The target is an endonuclease from Desulfosarcina widdelii, possibly only one domain of it; the binder is a nanobody, and each chain is numbered sequentially from its first residue.

Target sequence: MSKLEKNWVVYLVRCSDHSLYCGISSDLEKRLECHNQGTGAKYTRSRRPVKLLAASAGMTKSDALKLEYRIKQTPADKKLSVLENLGQDVCRPD

Starting nanobody, the first template: QVQLQESGGGLVQPGGSLRLSCAASGSVSNILYSGWYRQVPGKERELVATISRRGVTDFADSARGRFTISRGNAKNTVYLQMNNLKPEDTAVYYCWSNVYLGLYLETWGQGTQVTVSS

In silico complex, binder last:
């Protein structure tokens, strides 16, 4: 079993038509470049430019997929708050 | 709390130059993206330029070739150098950043007026 890395984020962007798109990435900067160059997702290709609203703390790919799924099922006006609540780095050593 | 403060706006003649600065203050641990938007009264804010943490820049068509964006190291500061200014560049310029505060969230400054008199 490969070592699990916490380099994945869940992100939320606003598209040019005001709609929201949720995705995951292990290299968010590169992924956003792809979206705005038209080589990203089909959804964002016709809705450029996109602007990053929020991105989670780093997590495993498995956790990122779970959170992405939950956000995609969330009504648009609640997606940001769900990401804010569930995507934070909550580990605080005492 | 993180606050963004713009400076460097003002009145300039067409063809002139201005350099805008945006300084982040507060408990800043990491900035993923920074950039500048501008707003003419009655219109929506529009993108001018962005810079990523690794230094990749992007520009709106109206700014490409005339403006540059850069990041200062020690002060969490972003600069917008505006050259060959035109009356159409007149607007309130807003700094924005995606700042890490347990996750990455966008933060906006209060704006600085740039006026290019004809």
């Amino acid at each position: 079993m490969s070592k699990l890395e916490k380099n994945w984020v869940v992100y939320l962007v606003r598209c040019s038509d005001h709609s929201l798109y949720c995705g995951i990435s292990s290299d968010l900067e590169k992924r956003l470049e792809c979206h705005n160059q038209g080589t990203g997702a089909k959804y964002t290709r016709s809705r450029r430019p996109v602007k990053l609203l929020a991105a989670s703390a780093g997590m495993t790919k498995s956790d990122a997929l779970k959170l992405e799924y939950r956000i995609k099922q969330t009504p648009a006006d609640k997606k940001l708050s769900v990401l804010e609540n569930l995507g934070q780095d909550v580990c605080r050593p005492d | 709390q993180v606050q963004l403060q713009e400076s460097g706006g003002g009145l300039v003649q067409p063809g002139g130059s201005l350099r805008l600065s945006c300084a982040a203050s507060g408990s800043v641990s990491n900035i993923l993206y920074s950039g500048w938007y501008r707003q003419v009264p009655g219109k929506e804010r529009e993108l001018v330029a962005t810079i990523s943490r690794r230094g990749v820049t992007d520009f709106a068509d109206s700014a490409r070739g005339r403006f540059t964006i850069s990041r200062g190291n020690a002060k969490n500061t972003v600069y917008l150098q505006m050259n060959n200014l035109k009356p159409e560049d007149t607007a309130v310029y807003y700094c924005w950043s995606n700042v890490y505060l347990g996750l990455y969230l966008e933060t906006w400054g209060q704006g600085t007026q740039v006026t290019v008199s004809s």

Everything said here about structure or binding was computed from models of the two proteins together, and none of it was measured.

The first trial put glycine in place of Leu32 and arginine in place of Leu105. Leu32, in CDR1, lay against the target's Leu28 and Glu29, while Leu105, in CDR3, rested on the target's Glu84. The pair was predicted to impair binding, and the template stayed as it was. The model gave no reliable placement for either new residue. Glycine has no side chain to cover Leu28, which may account for part of the loss, even with an arginine introduced near an acidic residue.

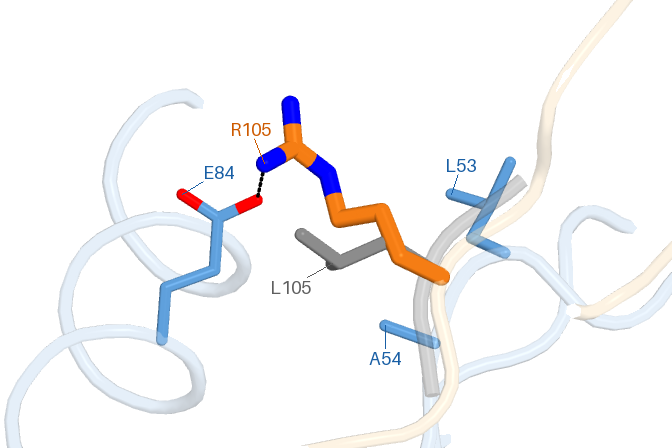
Arginine in place of Leu105 near the target's Leu53, Ala54 and Glu84, with the old side chain in gray, the new one in orange and the target's residues in blue. Throughout, dashed lines are the polar contacts of just the one model drawn; the text goes by what most predictions agree on, which may be fewer bonds.

The second trial combined serine in place of Gly102 with isoleucine in place of Leu105, both in CDR3. Gly102 shared a backbone-to-backbone hydrogen bond with the target's Asp89, and Leu105 sat on Glu84. Binding was predicted to be much weaker, so the template was kept. Neither new residue could be placed with confidence. Any side chain at 102 adds bulk beside that backbone contact, which may have mattered, but the two mutations cannot be separated.

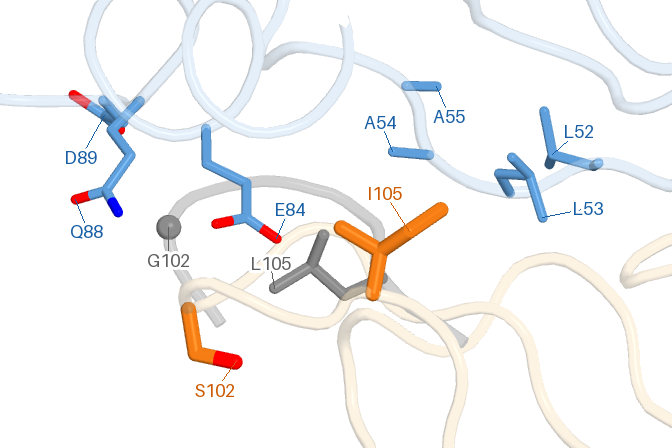
Serine in place of Gly102 and isoleucine in place of Leu105, laid onto the earlier design's pose, near the target's Glu84, Gln88 and Asp89.

Next came glutamine in place of Ser52, a CDR2 residue only grazing the target's Glu29, and phenylalanine in place of Asn98 in CDR3. The Asn98 side chain was hydrogen-bonded to the backbone of the target's Leu52 and lay against that residue. This trial, too, was predicted to impair binding severely, and the template did not change. The new contacts could not be read. Phenylalanine cannot form the hydrogen bond that asparagine made, a likely contributor to the loss.

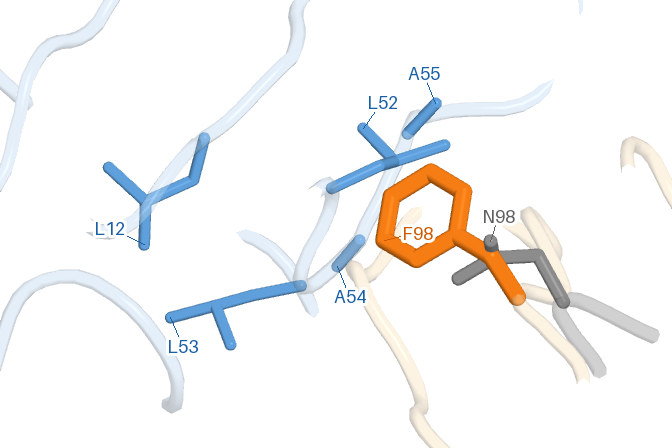
Phenylalanine in place of Asn98, laid onto the earlier design's pose, near the target's Leu52, Leu53 and Ala54.

The fourth trial placed phenylalanine at Tyr33 and glutamate at Tyr100. The side chain of Tyr33, in CDR1, was hydrogen-bonded to the backbone of the target's Glu29 and touched Leu32 of the target; Tyr100, in CDR3, was hydrogen-bonded to Asp89. The double mutant was predicted to bind far less well, leaving the template in place. No trustworthy contacts emerged for either position. Glutamate would bring a second negative charge towards Asp89, a plausible source of repulsion, though the trial does not isolate it.

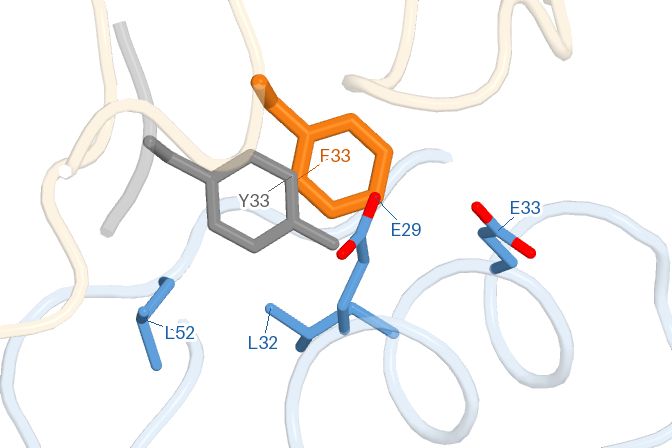
Phenylalanine in place of Tyr33 near the target's Glu29, Leu32 and Glu33.

In the fifth trial, arginine took the place of Leu101, a CDR3 residue with no steady contact to the target. Predicted binding was essentially unchanged, and the template was retained. Arg101 found no steady partner either, although the binder's Trp108 now leaned on the target's Lys51. A side chain that meets nothing before or after the change would be expected to matter little.

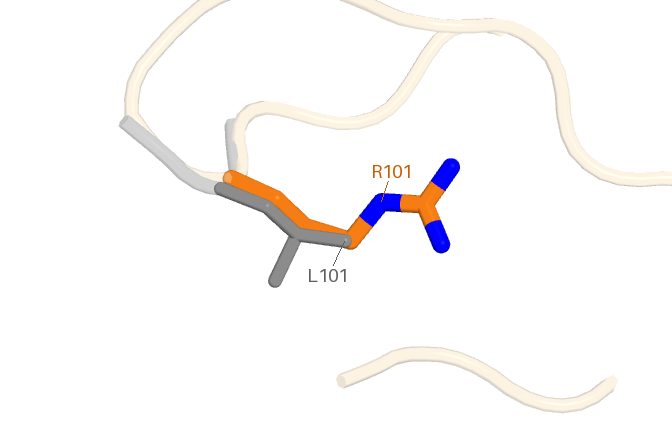
Arginine in place of Leu101, with no target residue close enough to be drawn.

The sixth trial paired aspartate in place of Asn98 with threonine in place of Gly102. The first residue held the backbone of the target's Leu52 through its side chain; the second met Asp89 backbone to backbone. Together the mutations were predicted to impair binding by a wide margin, and the template stood. Neither replacement was placed reliably. Aspartate adds a negative charge and threonine adds bulk, and either could be at fault.

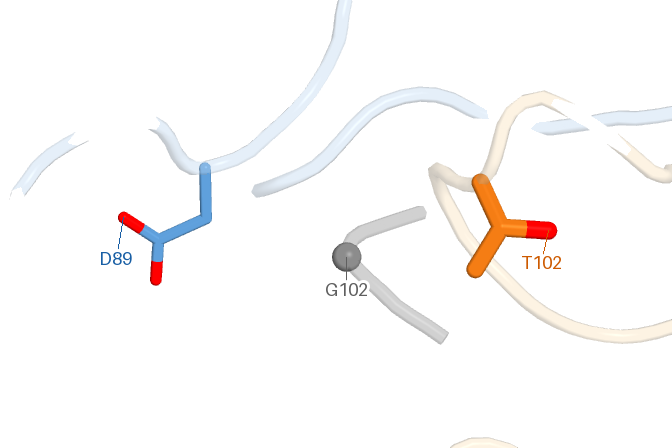
Threonine in place of Gly102, laid onto the earlier design's pose, near the target's Asp89.

Proline in place of Arg54 was tested alone. Arg54, in CDR2, formed salt bridges with the target's Asp27, Glu29 and Glu33, and its backbone was hydrogen-bonded to Glu29. Losing it was predicted to weaken binding greatly, so the arginine stayed in the template. Pro54 had no dependable placement. The likely reason is electrostatic: proline carries no charge to offer three acidic residues.

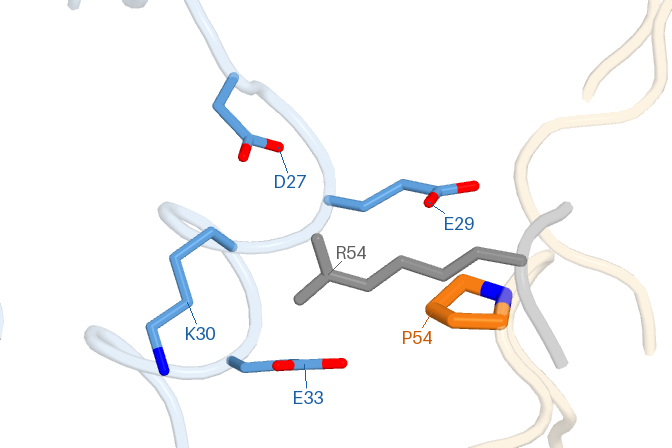
Proline in place of Arg54 near the target's Asp27, Glu29 and Glu33.

The eighth trial set methionine at both Leu101 and Leu103. Leu101 had no steady contact, whereas Leu103 was buried against the target's Ala55, Ser56, Leu83, Glu84 and Gln88. The pair was predicted to improve binding and became the new template, carrying Met101 and Met103 forward. Met103 kept all five of its neighbors and Met101 just reached Gln88. Methionine's flexible, apolar side chain may suit this mixed surface, but the contacts barely changed and do not show which mutation helped.

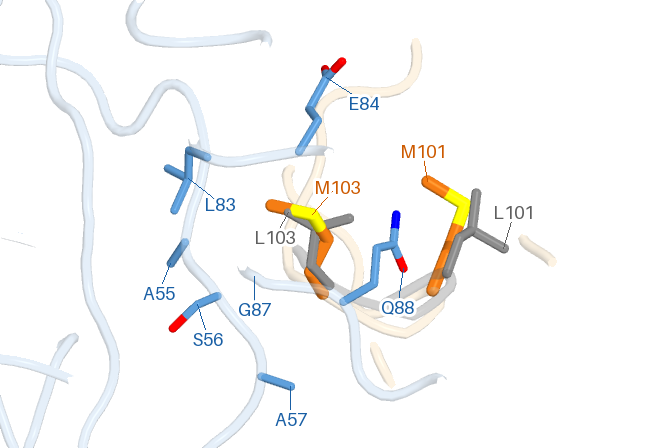
Methionine in place of Leu101 and Leu103 near the target's Ala55, Leu83, Glu84 and Gln88.

On this template, tyrosine replaced Trp96 and glutamine replaced Asn98. Trp96 lay over the target's Lys51, and Asn98 rested against Leu52. The combination was predicted to be strongly detrimental, and the template was not altered. The positions of Tyr96 and Gln98 were too uncertain to interpret. Tyrosine offers a smaller aromatic surface to Lys51 and glutamine is longer than asparagine; the loss could come from either.

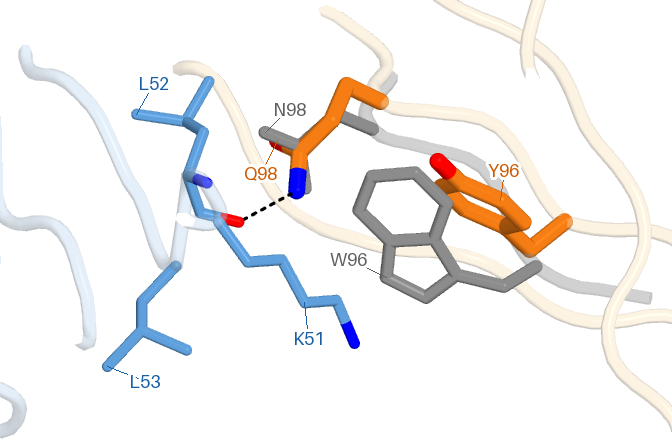
Tyrosine in place of Trp96 and glutamine in place of Asn98 near the target's Lys51, Leu52 and Leu53.

The tenth trial was isoleucine in place of Leu32, which touched the target's Leu28 and Glu29. It was predicted to leave binding about where it was, and the template kept its leucine. Ile32 met the same two residues. Elsewhere, Met103 gained Gly87 and Trp108 gained Lys51, while Arg54 lost packing on Glu29 and Glu106 lost Leu53. Leucine and isoleucine are alike in size and greasiness, which fits the even result.

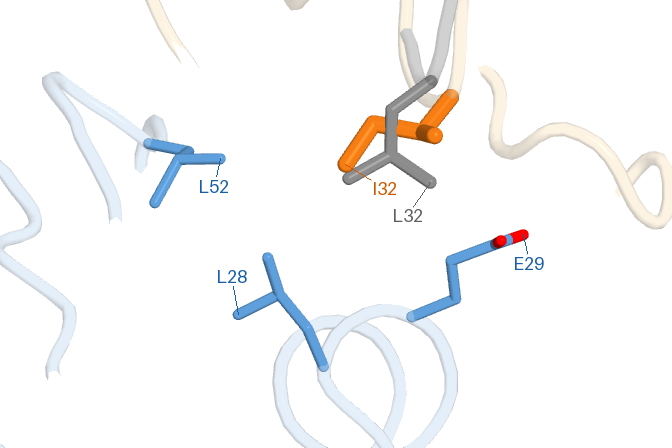
Isoleucine in place of Leu32 near the target's Leu28, Glu29 and Leu52.

Then lysine replaced Arg54 and alanine replaced Tyr100. In this template Arg54 formed a salt bridge with the target's Glu29, and its backbone was hydrogen-bonded there as well; Tyr100 made only glancing contact with Ala57 and Asp89. The outcome was a large predicted loss of binding, with no change of template. Neither new residue was modeled dependably. Lysine keeps the positive charge, so charge alone may not be enough at 54, but the alanine clouds that reading.

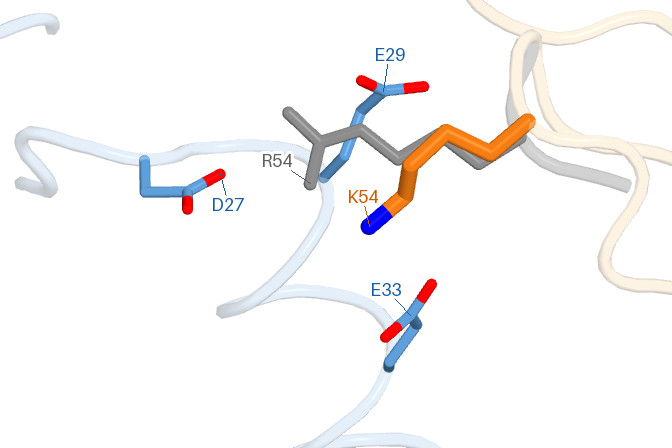
Lysine in place of Arg54 near the target's Asp27, Glu29 and Glu33.

The twelfth trial put tryptophan in place of Leu32 and methionine in place of Leu105. The leucines covered Leu28 with Glu29, and Glu84, respectively. Predicted binding fell sharply, and the template remained. Yet Trp32 still touched Leu28 and Glu29 and added the target's Leu32 and Leu52, while Met105 held on to Glu84. The contacts therefore do not explain the loss; more of them did not mean better predicted binding.

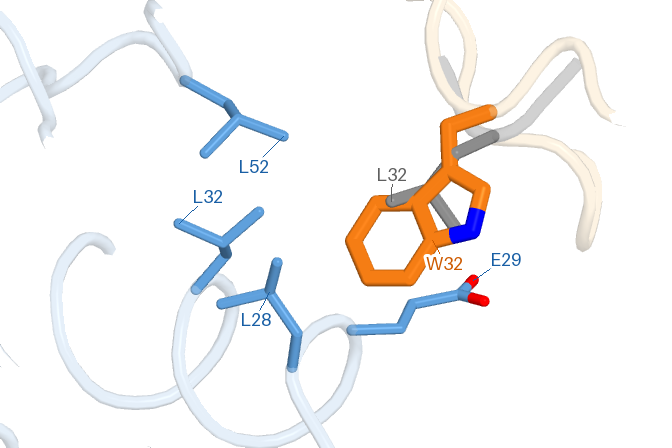
Tryptophan in place of Leu32 near the target's Leu28, Glu29, Leu32 and Leu52.

Threonine in place of Asn98 and alanine in place of Gly102 followed. Asn98 rested on the target's Leu52, and Gly102 kept its backbone hydrogen bond with Asp89. The pair was predicted to impair binding badly, so both original residues stayed. Both contacts survived the mutations, Trp108 gained Lys51, and Glu106 lost its packing on Leu53. Nothing in that short list accounts for so large a drop.

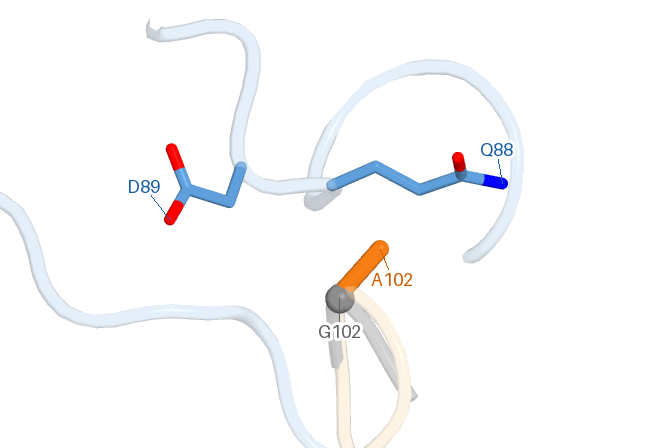
Alanine in place of Gly102 near the target's Gln88 and Asp89.

Lysine in place of Asn98 was a single mutation at the residue lying against the target's Leu52. By itself it was predicted to cost a great deal of binding, and the template held. Lys98 could not be placed with any certainty. A longer, charged side chain is probably a poor substitute for a compact, neutral one beside a leucine.

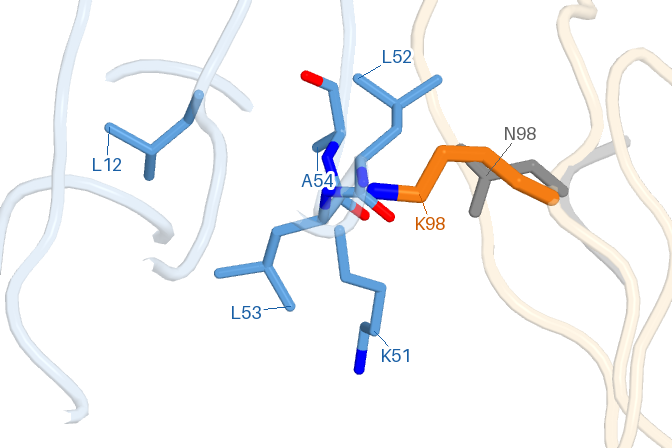
Lysine in place of Asn98, laid onto the earlier design's pose, near the target's Lys51, Leu52 and Leu53.

The fifteenth trial joined valine in place of Tyr104 to methionine in place of Glu106. Tyr104 lay on the target's Ala55 and paired with it backbone to backbone; Glu106 made a salt bridge with Lys51 and touched Leu53. Binding was predicted to suffer heavily, and the template was left alone. Contacts for the new residues were not resolved. Methionine cannot pair with the charge on Lys51 and valine is much smaller than tyrosine, so both changes are suspects.

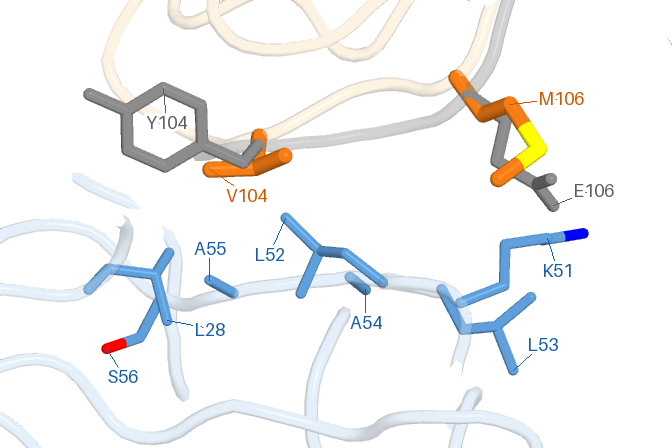
Valine in place of Tyr104 and methionine in place of Glu106, laid onto the earlier design's pose, near the target's Lys51, Leu53 and Ala55.

Serine in place of Asp58 was then combined with tryptophan in place of Tyr104. Asp58, in CDR2, only brushed the target's Asn36 and Pro49, while Tyr104 covered Ala55. The combination was predicted to improve binding, and Ser58 and Trp104 joined the template. Ser58 now sat against Asn36. Trp104 kept Ala55, including the backbone hydrogen bond, and added Leu28, while the binder's Leu47 gained Lys51. The larger aromatic surface of tryptophan may have helped, though serine's share is unknown.

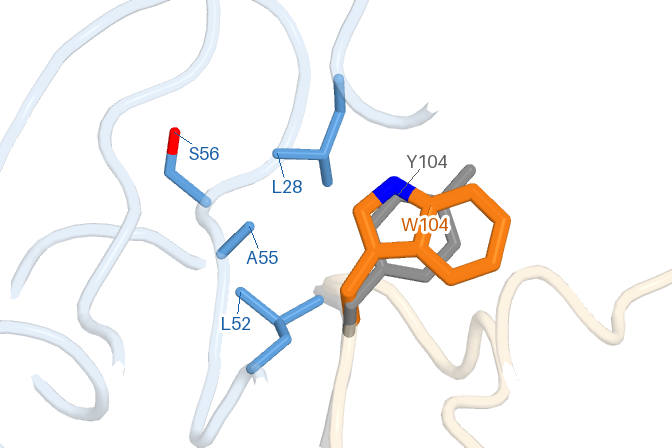
Tryptophan in place of Tyr104 near the target's Leu28, Leu52, Ala55 and Ser56.

The next trial used phenylalanine in place of Leu32 and asparagine in place of Val56. Leu32 touched the target's Leu28 and Glu29; Val56, in CDR2, lay against Glu33. The result was a predicted impairment, and the template was unchanged. Phe32 added Leu52, and Asn56 exchanged packing for a hydrogen bond with Glu33, but the backbone hydrogen bond from Arg53 to Glu29 disappeared. That lost bond may have contributed, without showing which mutation was responsible.

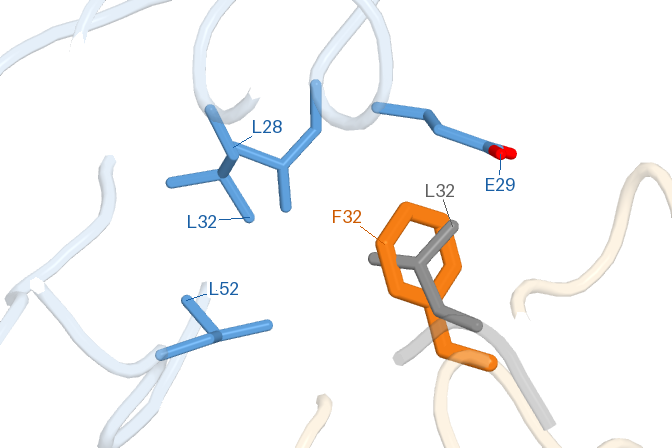
Phenylalanine in place of Leu32 near the target's Leu28, Glu29, Leu32 and Leu52.

In the eighteenth trial arginine replaced Tyr33 and asparagine replaced Ser52. Tyr33 lay against the target's Glu29 and Leu32, with its side chain hydrogen-bonded to the backbone of Glu33; Ser52 touched both glutamates and was hydrogen-bonded to Glu33. These mutations were predicted to impair binding, and the template persisted. Arg33 merely skimmed Leu32, and Asn52 kept only the hydrogen bond. Arg53 gained packing on Glu29, but Leu47, Val56 and Ser58 lost their contacts with Lys51, Glu33 and Asn36. This broad loss of contact is a reasonable explanation.

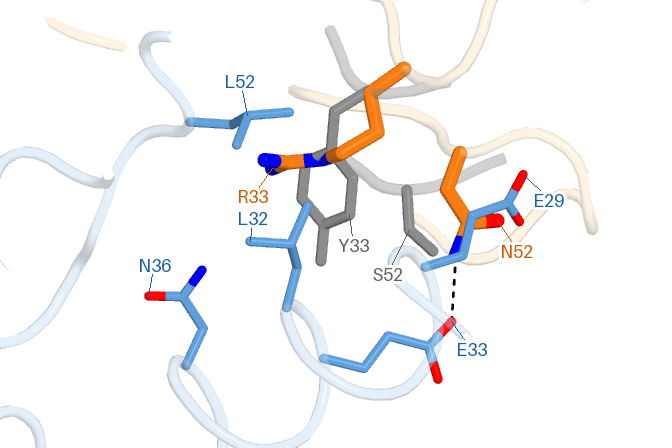
Arginine in place of Tyr33 and asparagine in place of Ser52 near the target's Glu29, Leu32, Glu33 and Asn36.

Aspartate in place of Tyr33 was tried alone, against the same tyrosine contacts with Glu29, Leu32 and Glu33. It was predicted to improve binding, and Asp33 entered the template. Asp33 touched only Leu32. Around it, Leu47 gained Val50, Arg53 gained packing on Glu29, and Ser58 gained a hydrogen bond to the backbone of Asn36; Tyr37 lost Lys51, Ser52 lost Glu29, and Arg53 lost its backbone hydrogen bond. An acidic residue near two glutamates is not an obvious choice, and these mixed shifts do not explain the gain.

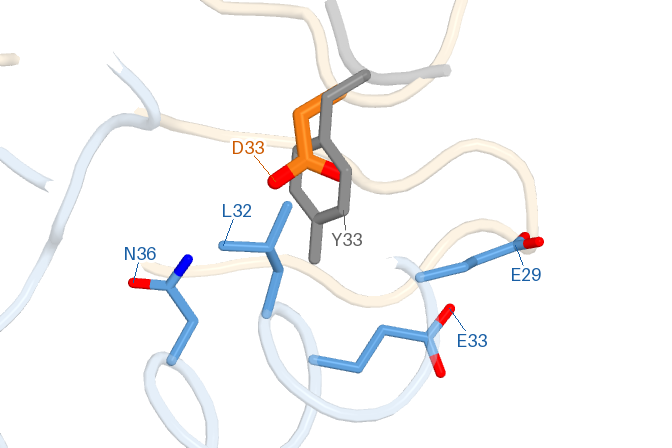
Aspartate in place of Tyr33 near the target's Glu29, Leu32, Glu33 and Asn36.

That was the last trial, and its design was the best of the run, predicted to bind far better than the starting nanobody. It differs by five mutations: Asp33, Ser58, Met101, Met103 and Trp104.

Final nanobody: QVQLQESGGGLVQPGGSLRLSCAASGSVSNILDSGWYRQVPGKERELVATISRRGVTSFADSARGRFTISRGNAKNTVYLQMNNLKPEDTAVYYCWSNVYMGMWLETWGQGTQVTVSS

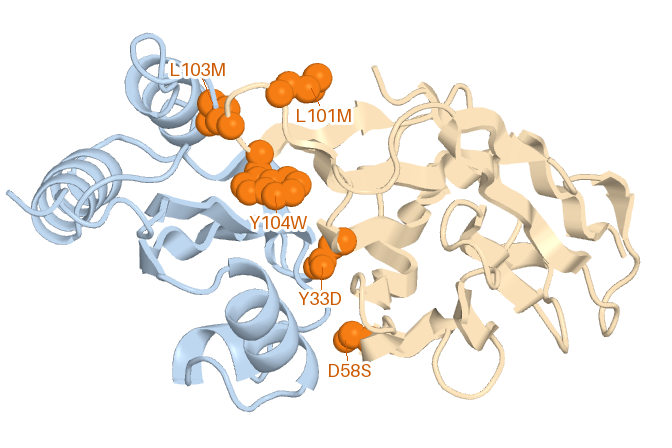
The whole final complex, with the target in pale blue, the binder in pale orange and the side chains that differ from the start as orange spheres.

Overall, the predictions favor a binder that meets this target's acidic helix with positive charge and its Leu28 and Ala55 with apolar or aromatic surface. Arginine at 54 faces Glu29 and Glu33; proline there was predicted to be very harmful, and lysine fared badly alongside a second mutation. Arg53 adds another positive charge near Glu29. At 33, aspartate was favored over tyrosine, for reasons the contacts leave open.

Position 32 suits a mid-sized aliphatic side chain, leucine or isoleucine. Glycine, phenylalanine and tryptophan all did worse, though always with a partner mutation. In CDR3, position 98 calls for asparagine: lysine failed alone, and four other replacements failed in pairs. Glycine is the safest choice at 102, where serine, threonine and alanine each appeared in a poor pair. Methionine at 103 and tryptophan at 104 belong to favored combinations, offering apolar and aromatic surface to the region around Ala55. Trp96 and Glu106, both at Lys51, are best kept, on the less certain evidence of one paired trial each.

What to avoid, on these predictions, is giving up the arginine at 54, putting a long charged side chain at 98, or assuming that a larger side chain with more contacts must bind better. Position 101 is more forgiving, since arginine there changed little.